# Fitting a nanobody to the helix and strands of ResA

This site on the thiol-disulfide oxidoreductase ResA, from Pseudomonadota, mixes oily and polar side chains along a helix and neighbouring strands. A binder must cover the oily surface while compensating any charged or polar groups that it strips of water.

Target sequence: MLLNTPVCDFGWKAPDFALKDPDGNSFTMSECIGEKGLLLAFVCNHCPYVQAIGDRLAANTSLLISEGFGVLAVMSNDYHSVPADAPRKMKDFSQLYDFEFPYLVDENQTVGKRYGAVCTPDFFGLNSKGELQYRGR

Starting nanobody (VHH): QVQLVESGGGLVQAGGSLRLSCAASGSIDSIDIMGWYRQAPGKERELVAAIIIFLDFIYYADSVKGRFTISRDNAKNTVYLQMNSLKPEDTAVYYCAAIDGKQKKYYWGQGTQVTVSS

Predicted complex (target, then binder):
């Protein structure tokens, strides 16, 4: 049986989703894809690795946006168990680093599970057609 | 403060291959993106392929997907562009670029000519 994992499937069509930011604004992943593609990041506020790269993440994603990429981040942790990841704290985190991309709440962790994103940070690079081109942690 | 040296260009028949190299030196610790642009006569410079170093994120222009491969040797601060199945439309000067994410500053190499004959 061939393993069907997101990391190994070049050209894998990334499942679409719609999630809300902490202010309740809805974002559909496919509508956030830029002319050159999309960087999709699974991150959380309390993760030391995410905190350590916050400034670089902000600078690099700003460059990507200026080059015609979309950027989208998803928080998939159960914030009832980890209050530091709650939506209000996500808003504070985005403001701290001046993120220029939507940072969305995956309330029931369905999107994170579908993408196989079990650690943070976890980055998915999609082309303009929403097909997986690279995966990195 | 960042110096980029390209090599590997030349004349090749359609269907052939070339491998470009770009060695970076100087104040490279702040470089977040390395990549390749190309400019054909009378055309605007276009992004061909890029690596966002700390993310290991790779981009290819649609016109080169499946034919070109970008790679990086971390130890040598060198980026390569393997160009296969070359077409006359790939004829251009290829420029290595390095981008400082914090300063949003682009550094350019001198360019290397790639000519694909039919």
């Amino acid at each position: 049986m061939l393993l069907n994992t997101p990391v190994c499937d070049f050209g894998w069509k990334a499942p679409d989703f719609a999630l809300k930011d902490p202010d309740g604004n809805s974002f559909t992943m496919s509508e956030c894809i830029g002319e050159k593609g999309l960087l999709l990041a699974f991150v959380c506020n309390h993760c030391p690795y995410v905190q350590a790269i916050g400034d670089r993440l902000a600078a690099n994603t700003s460059l990507l946006i200026s080059e015609g990429f979309g950027v989208l981040a998803v928080m998939s942790n159960d914030y009832h168990s980890v209050p530091a990841d709650a939506p209000r704290k996500m808003k504070d985190f985005s403001q701290l680093y001046d993120f220029e991309f939507p940072y969305l709440v995956d309330e029931n962790q369905t999107v994170g599970k579908r993408y196989g994103a079990v650690c943070t940070p976890d980055f998915f690079g999609l082309n303009s057609k929403g097909e997986l081109q690279y995966r990195g942690r | 403060q960042v110096q980029l040296v390209e090599s590997g260009g030349g004349l090749v028949q359609a269907g052939g291959s070339l491998r470009l190299s770009c060695a970076a030196s100087g104040s490279i610790d702040s470089i977040d993106i390395m990549g390749w642009y190309r400019q054909a006569p009378g055309k605007e410079r276009e992004l061909v392929a890029a690596i966002i170093i700390f993310l290991d994120f790779i981009y290819y222009a649609d016109s080169v997907k499946g034919r070109f491969t970008i790679s990086r040797d971390n130890a040598k601060n060198t980026v390569y562009l393997q160009m296969n199945s070359l077409k006359p439309e790939d004829t251009a000067v290829y420029y290595c670029a390095a981008i400082d994410g914090k300063q949003k500053k682009y550094y350019w190499g001198q360019g290397t000519q790639v000519t694909v004959s039919s």

All structures and binding outcomes here are computed, and none has been checked by experiment. Numbering runs sequentially along each chain rather than by an antibody scheme. Each round mutates the parent, meaning the best binder so far.

## The binding loops across helix and strands

In round 1, D32L with K104D seems to diminish predicted affinity sharply. In the parent, D32 of CDR1 forms a salt bridge with target R56 and a hydrogen bond with target N60, while K104 of CDR3 hydrogen-bonds to target S62. Leucine cannot make polar side-chain bonds, and aspartate reverses lysine's charge. Either could matter, but the variant has no reliable pose to inspect.

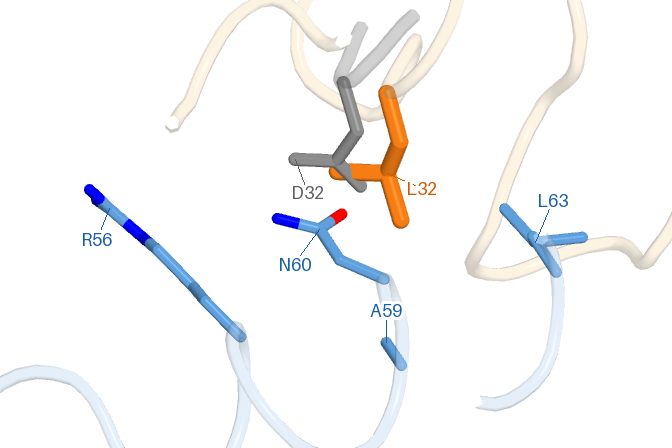
D32L beside target R56, A59, N60 and L63, with the old side chain gray, the new one orange and target residues blue. Each close-up shows one of several predicted models, with close polar atoms joined by dashes; only those that persist from model to model count as bonds in the text.

According to the prediction, round 2's F54K and F57K variant binds far worse than the parent. In CDR2, F54 normally lies against target I53, R56, L57 and N60, and F57 covers target L39, F69, G125 and Y134. Burying charges in these largely oily patches is probably costly, and the variant cannot be placed with confidence.

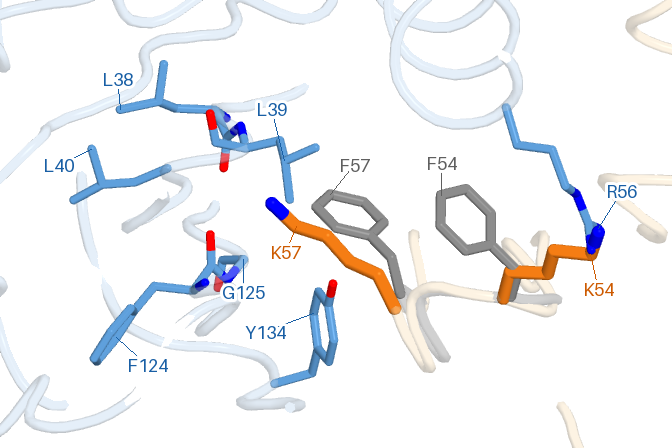
F54K and F57K laid onto the parent's pose, near target residues including L39, R56, G125 and Y134.

Under Y106N in round 3, predicted affinity moves downward. The binder's tyrosine donates a hydrogen bond to target E67, whereas asparagine, probably too short, finds no lasting partner. The bond from binder K104 to target S62 also disappears, so the effect extends beyond the mutated residue.

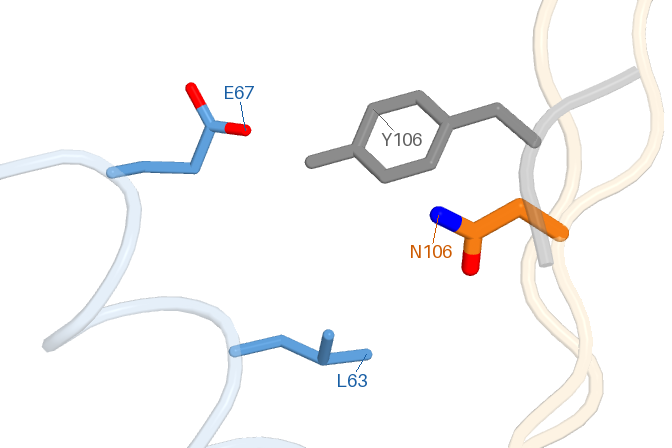
Y106N with target L63 and E67.

In round 4, G101E seems to weaken modelled binding greatly. The binder's glycine only grazes target A59 and L63, and the variant has no dependable pose. A carboxylate is plausibly a poor neighbour for these nonpolar side chains.

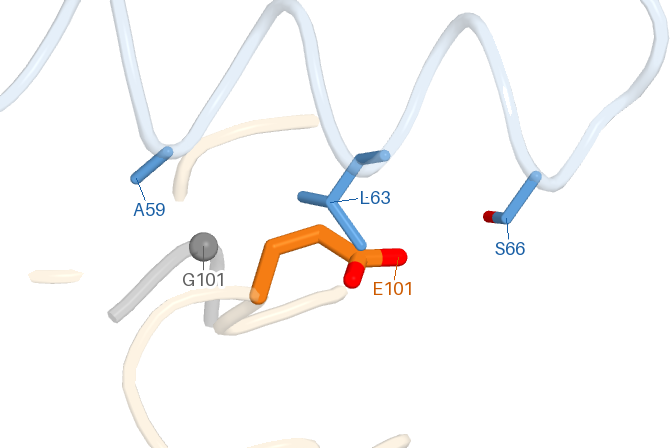
G101E laid onto the parent's pose, with target A59, L63 and S66.

Round 5 tests F54K alone, and the prediction has it binding far worse than the parent. No convincing pose remains once the ring against the target helix is gone. This mutation is thus damaging without F57K, probably because lysine replaces a broad nonpolar face with a flexible, charged chain.

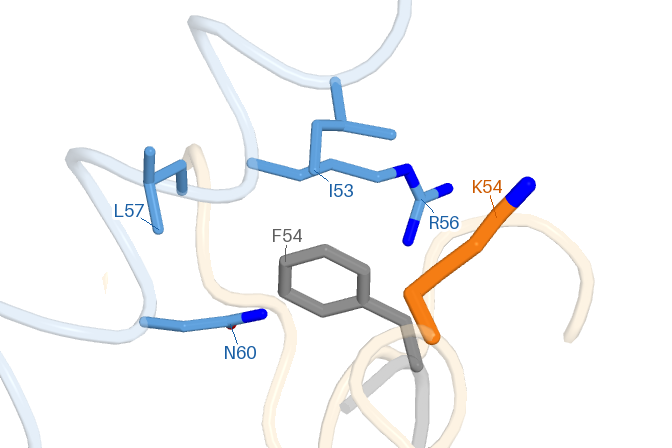
F54K with target I53, R56, L57 and N60.

With F57V in round 6, computed affinity falls. Valine is hydrophobic but small, and merely brushes target L39, F123 and Y134. The binder shifts, and its K65 gains a salt bridge to target E131, which apparently does not repay the lost packing.

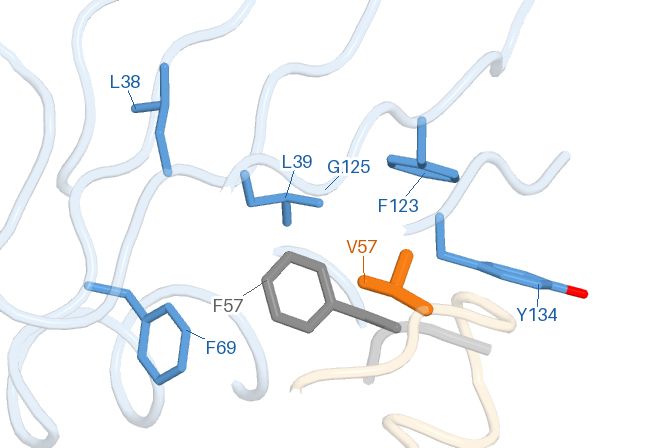
F57V among target residues including L39, F69, F123 and Y134.

In round 7, I31V seems to leave predicted affinity essentially intact. The binder's isoleucine only skims target R56 and valine makes no persistent contact, so there appears to be little to lose. The mutation is not kept.

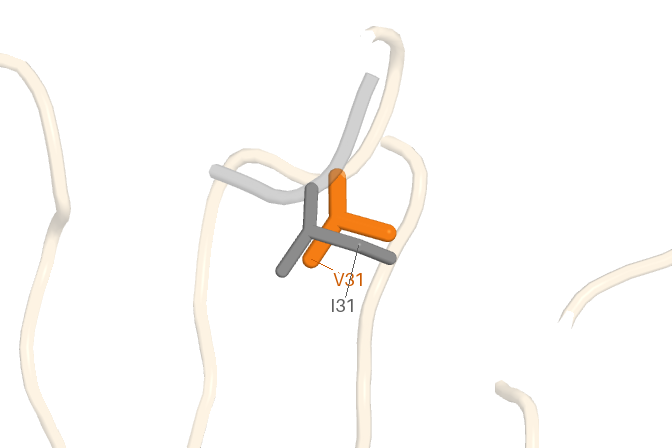
I31V, with no target residue near enough to draw.

The F57E variant of round 8 is predicted to bind far worse than the parent. It puts a negative charge where the ring covered target L39 and F69, and no trustworthy pose emerges. Together with F57V, this suggests that the position needs both reach and nonpolar character.

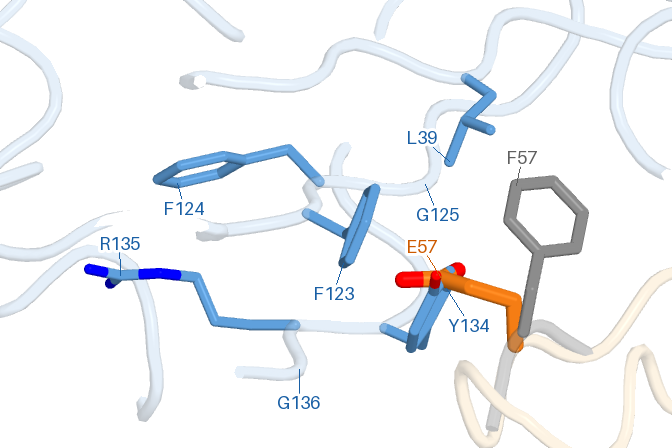
F57E laid onto the parent's pose, near target residues including L39, F123 and Y134.

Under D32G and Y106E in round 9, expected affinity drops steeply. Glycine removes the side chain that bonds to target R56 and N60, while glutamate may repel target E67, the tyrosine's former partner. The pose is uncertain, and the two effects cannot be separated.

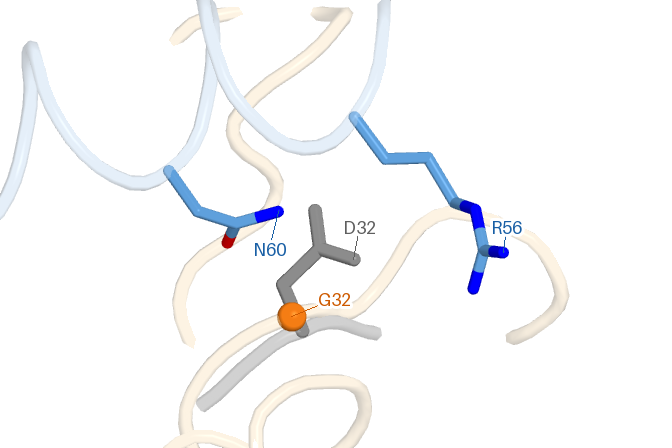
D32G with target R56 and N60.

In round 10, D32S with F57I seems to reduce predicted affinity severely. Serine lacks the charge that pairs with target R56, and branched isoleucine may fit the patch around target L39 poorly, as valine does. Without a reliable pose, both explanations are tentative. The starting design is still the parent.

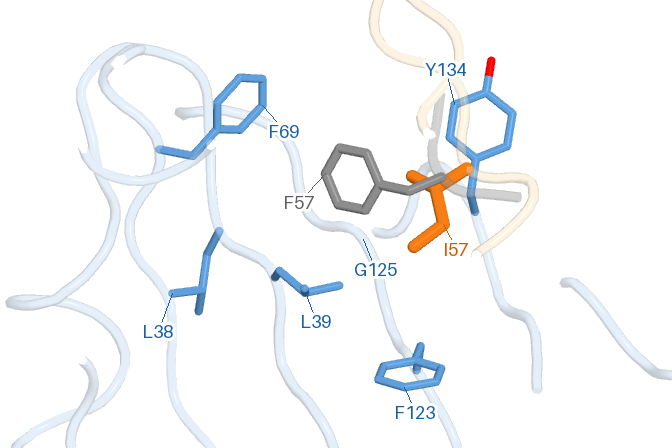
F57I among target residues including L39, F69, F123 and Y134.

## CDR1 and the target helix

According to the prediction, round 11's M34L variant binds better than the parent, and it becomes the new parent. Neither side chain touches the target steadily, so contacts do not explain the gain. Leucine might alter packing within the nanobody beneath CDR1.

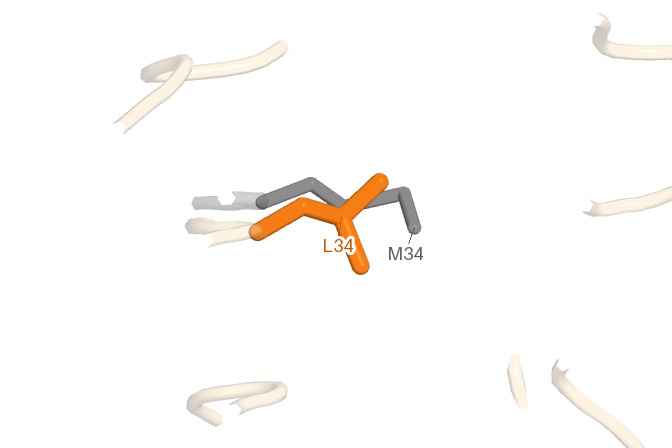
M34L, with no target residue within drawing distance.

Under D32S in round 12, modelled affinity declines, and the mutation is dropped. In this parent, D32 packs against and hydrogen-bonds to target N60, whereas serine only grazes target N60 and L63. Binder D56 gains a backbone hydrogen bond to target Y134, but binder F57 loses target F69. This parent's model lacks the salt bridge to target R56, so aspartate's value probably goes beyond that charge pair.

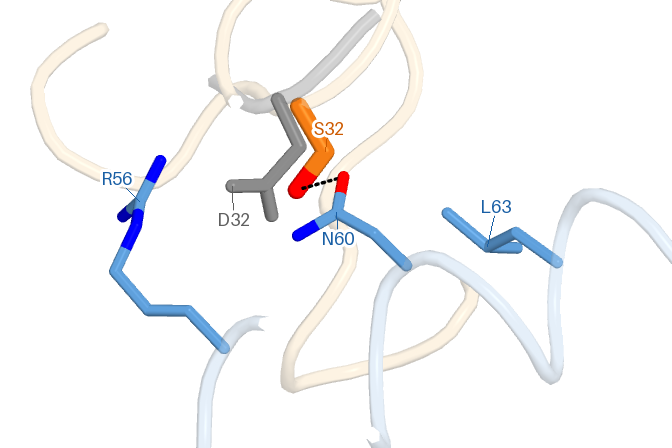
D32S with target R56, N60 and L63.

## The helix face around target A59 and N60

In round 13, G101P seems to enhance predicted affinity, and it is carried forward with M34L. Proline settles against target A59, N60 and L63, where glycine made only glancing contact. Unlike glutamate, it offers a compact nonpolar ring, and it may also stiffen CDR3. Binder K104 gains packing against target S62 and L63, and binder K65 against target Q133, although binder L55 loses target L39.

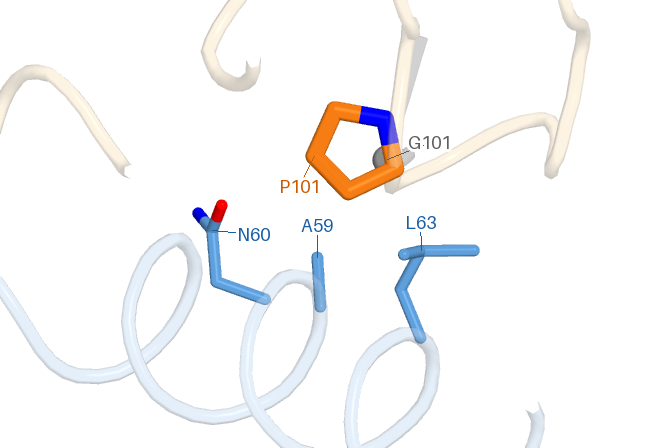
G101P with target A59, N60 and L63.

Round 14's D32S and F54M variant is computed to bind worse than the parent, which stays. Serine keeps the hydrogen bond to target N60 but loses the salt bridge to target R56, present again in this parent. Methionine retains target R56, L57 and N60 but misses I53. Binder L55 regains target L39, while binder I52 and K104 lose target N60 and L63, respectively. D32S was unfavorable alone, so methionine's own effect is unclear.

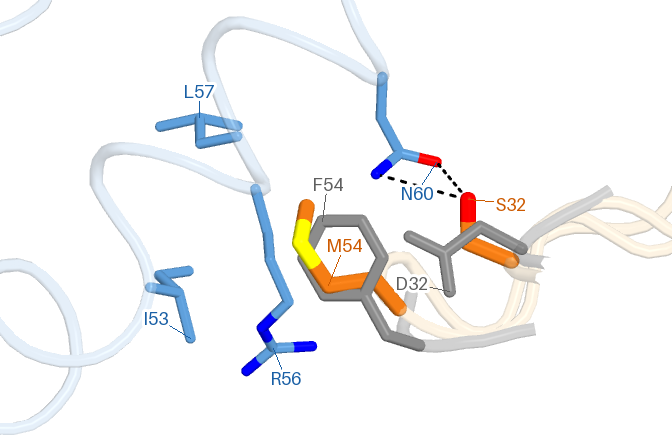
D32S and F54M with target I53, R56, L57 and N60.

## The patch around target F69 and the helix edge

Under F57M and K102Y in round 15, predicted affinity moves upward, and both mutations join the parent. Binder Y102 rests against target R56 and A59, where lysine only brushed A59. Binder M57 contacts target Y134 in place of the ring's L39, F69 and G125. Binder L55 recovers target L39, while binder I52, F54 and K65 lose packing with target N60, I53 and Q133, respectively. Tyrosine may cover the helix better, and long, flexible methionine may fit where valine falls short, but neither mutation can be credited separately.

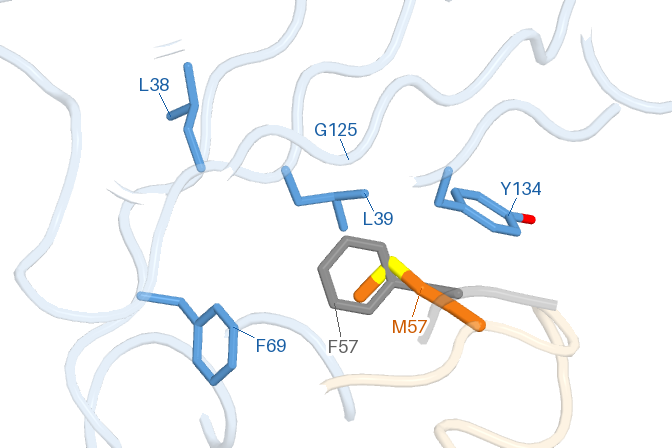
F57M with target L38, L39, F69, G125 and Y134.

In round 16, Y59P seems to diminish predicted affinity greatly, and it is discarded. The binder's tyrosine lies against target K36 and F69, while proline keeps only F69. Proline also lacks a backbone NH and may distort the binder's strand here.

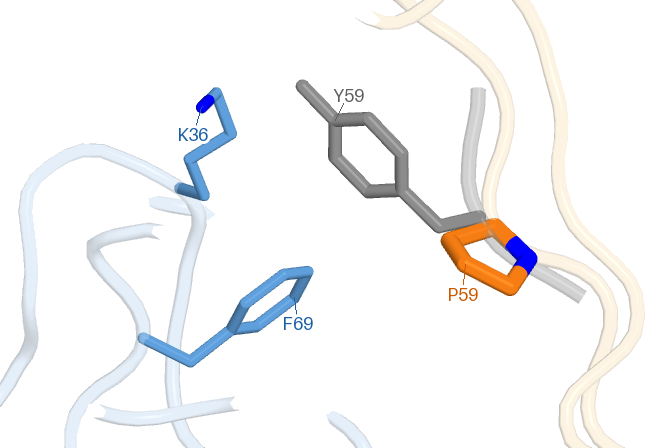
Y59P with target K36 and F69.

## The interface as a whole

The best design carries M34L, F57M, G101P and K102Y. Its interface is modelled with confidence, and it is predicted to bind far better than the starting nanobody.

Final sequence: QVQLVESGGGLVQAGGSLRLSCAASGSIDSIDILGWYRQAPGKERELVAAIIIFLDMIYYADSVKGRFTISRDNAKNTVYLQMNSLKPEDTAVYYCAAIDPYQKKYYWGQGTQVTVSS

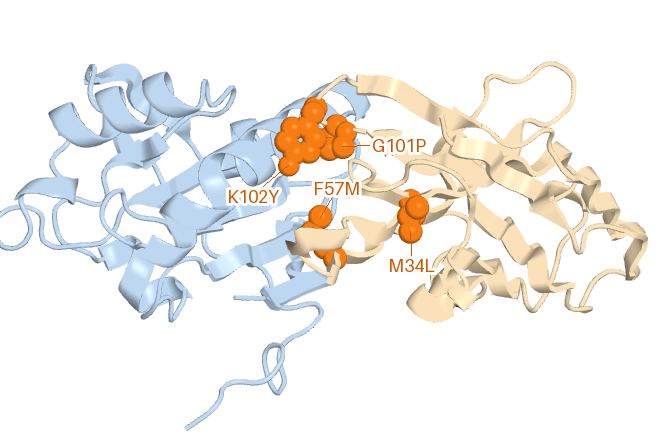
The final complex, with the target pale blue, the binder pale orange and the side chains changed from the start as orange spheres.

Along the target helix, the predictions favor nonpolar packing flanked by matched polar groups. Binder F54 supplies a broad hydrophobic face, P101 a compact ring, and Y102, tested only alongside M57, further cover. Aspartate at binder position 32 suits target R56 and N60, and tyrosine at 106 reaches target E67.

Over the target's strands and loops, the predictions favor a sizeable nonpolar residue at binder position 57, beside the untested L55, and tyrosine at 59. Leucine is preferred at binder position 34 despite having no steady target contact. The binder changes to avoid are lysine at 54, glutamate at 57 or 101, proline at 59, and short replacements that give up the contacts at 32, 57 or 106.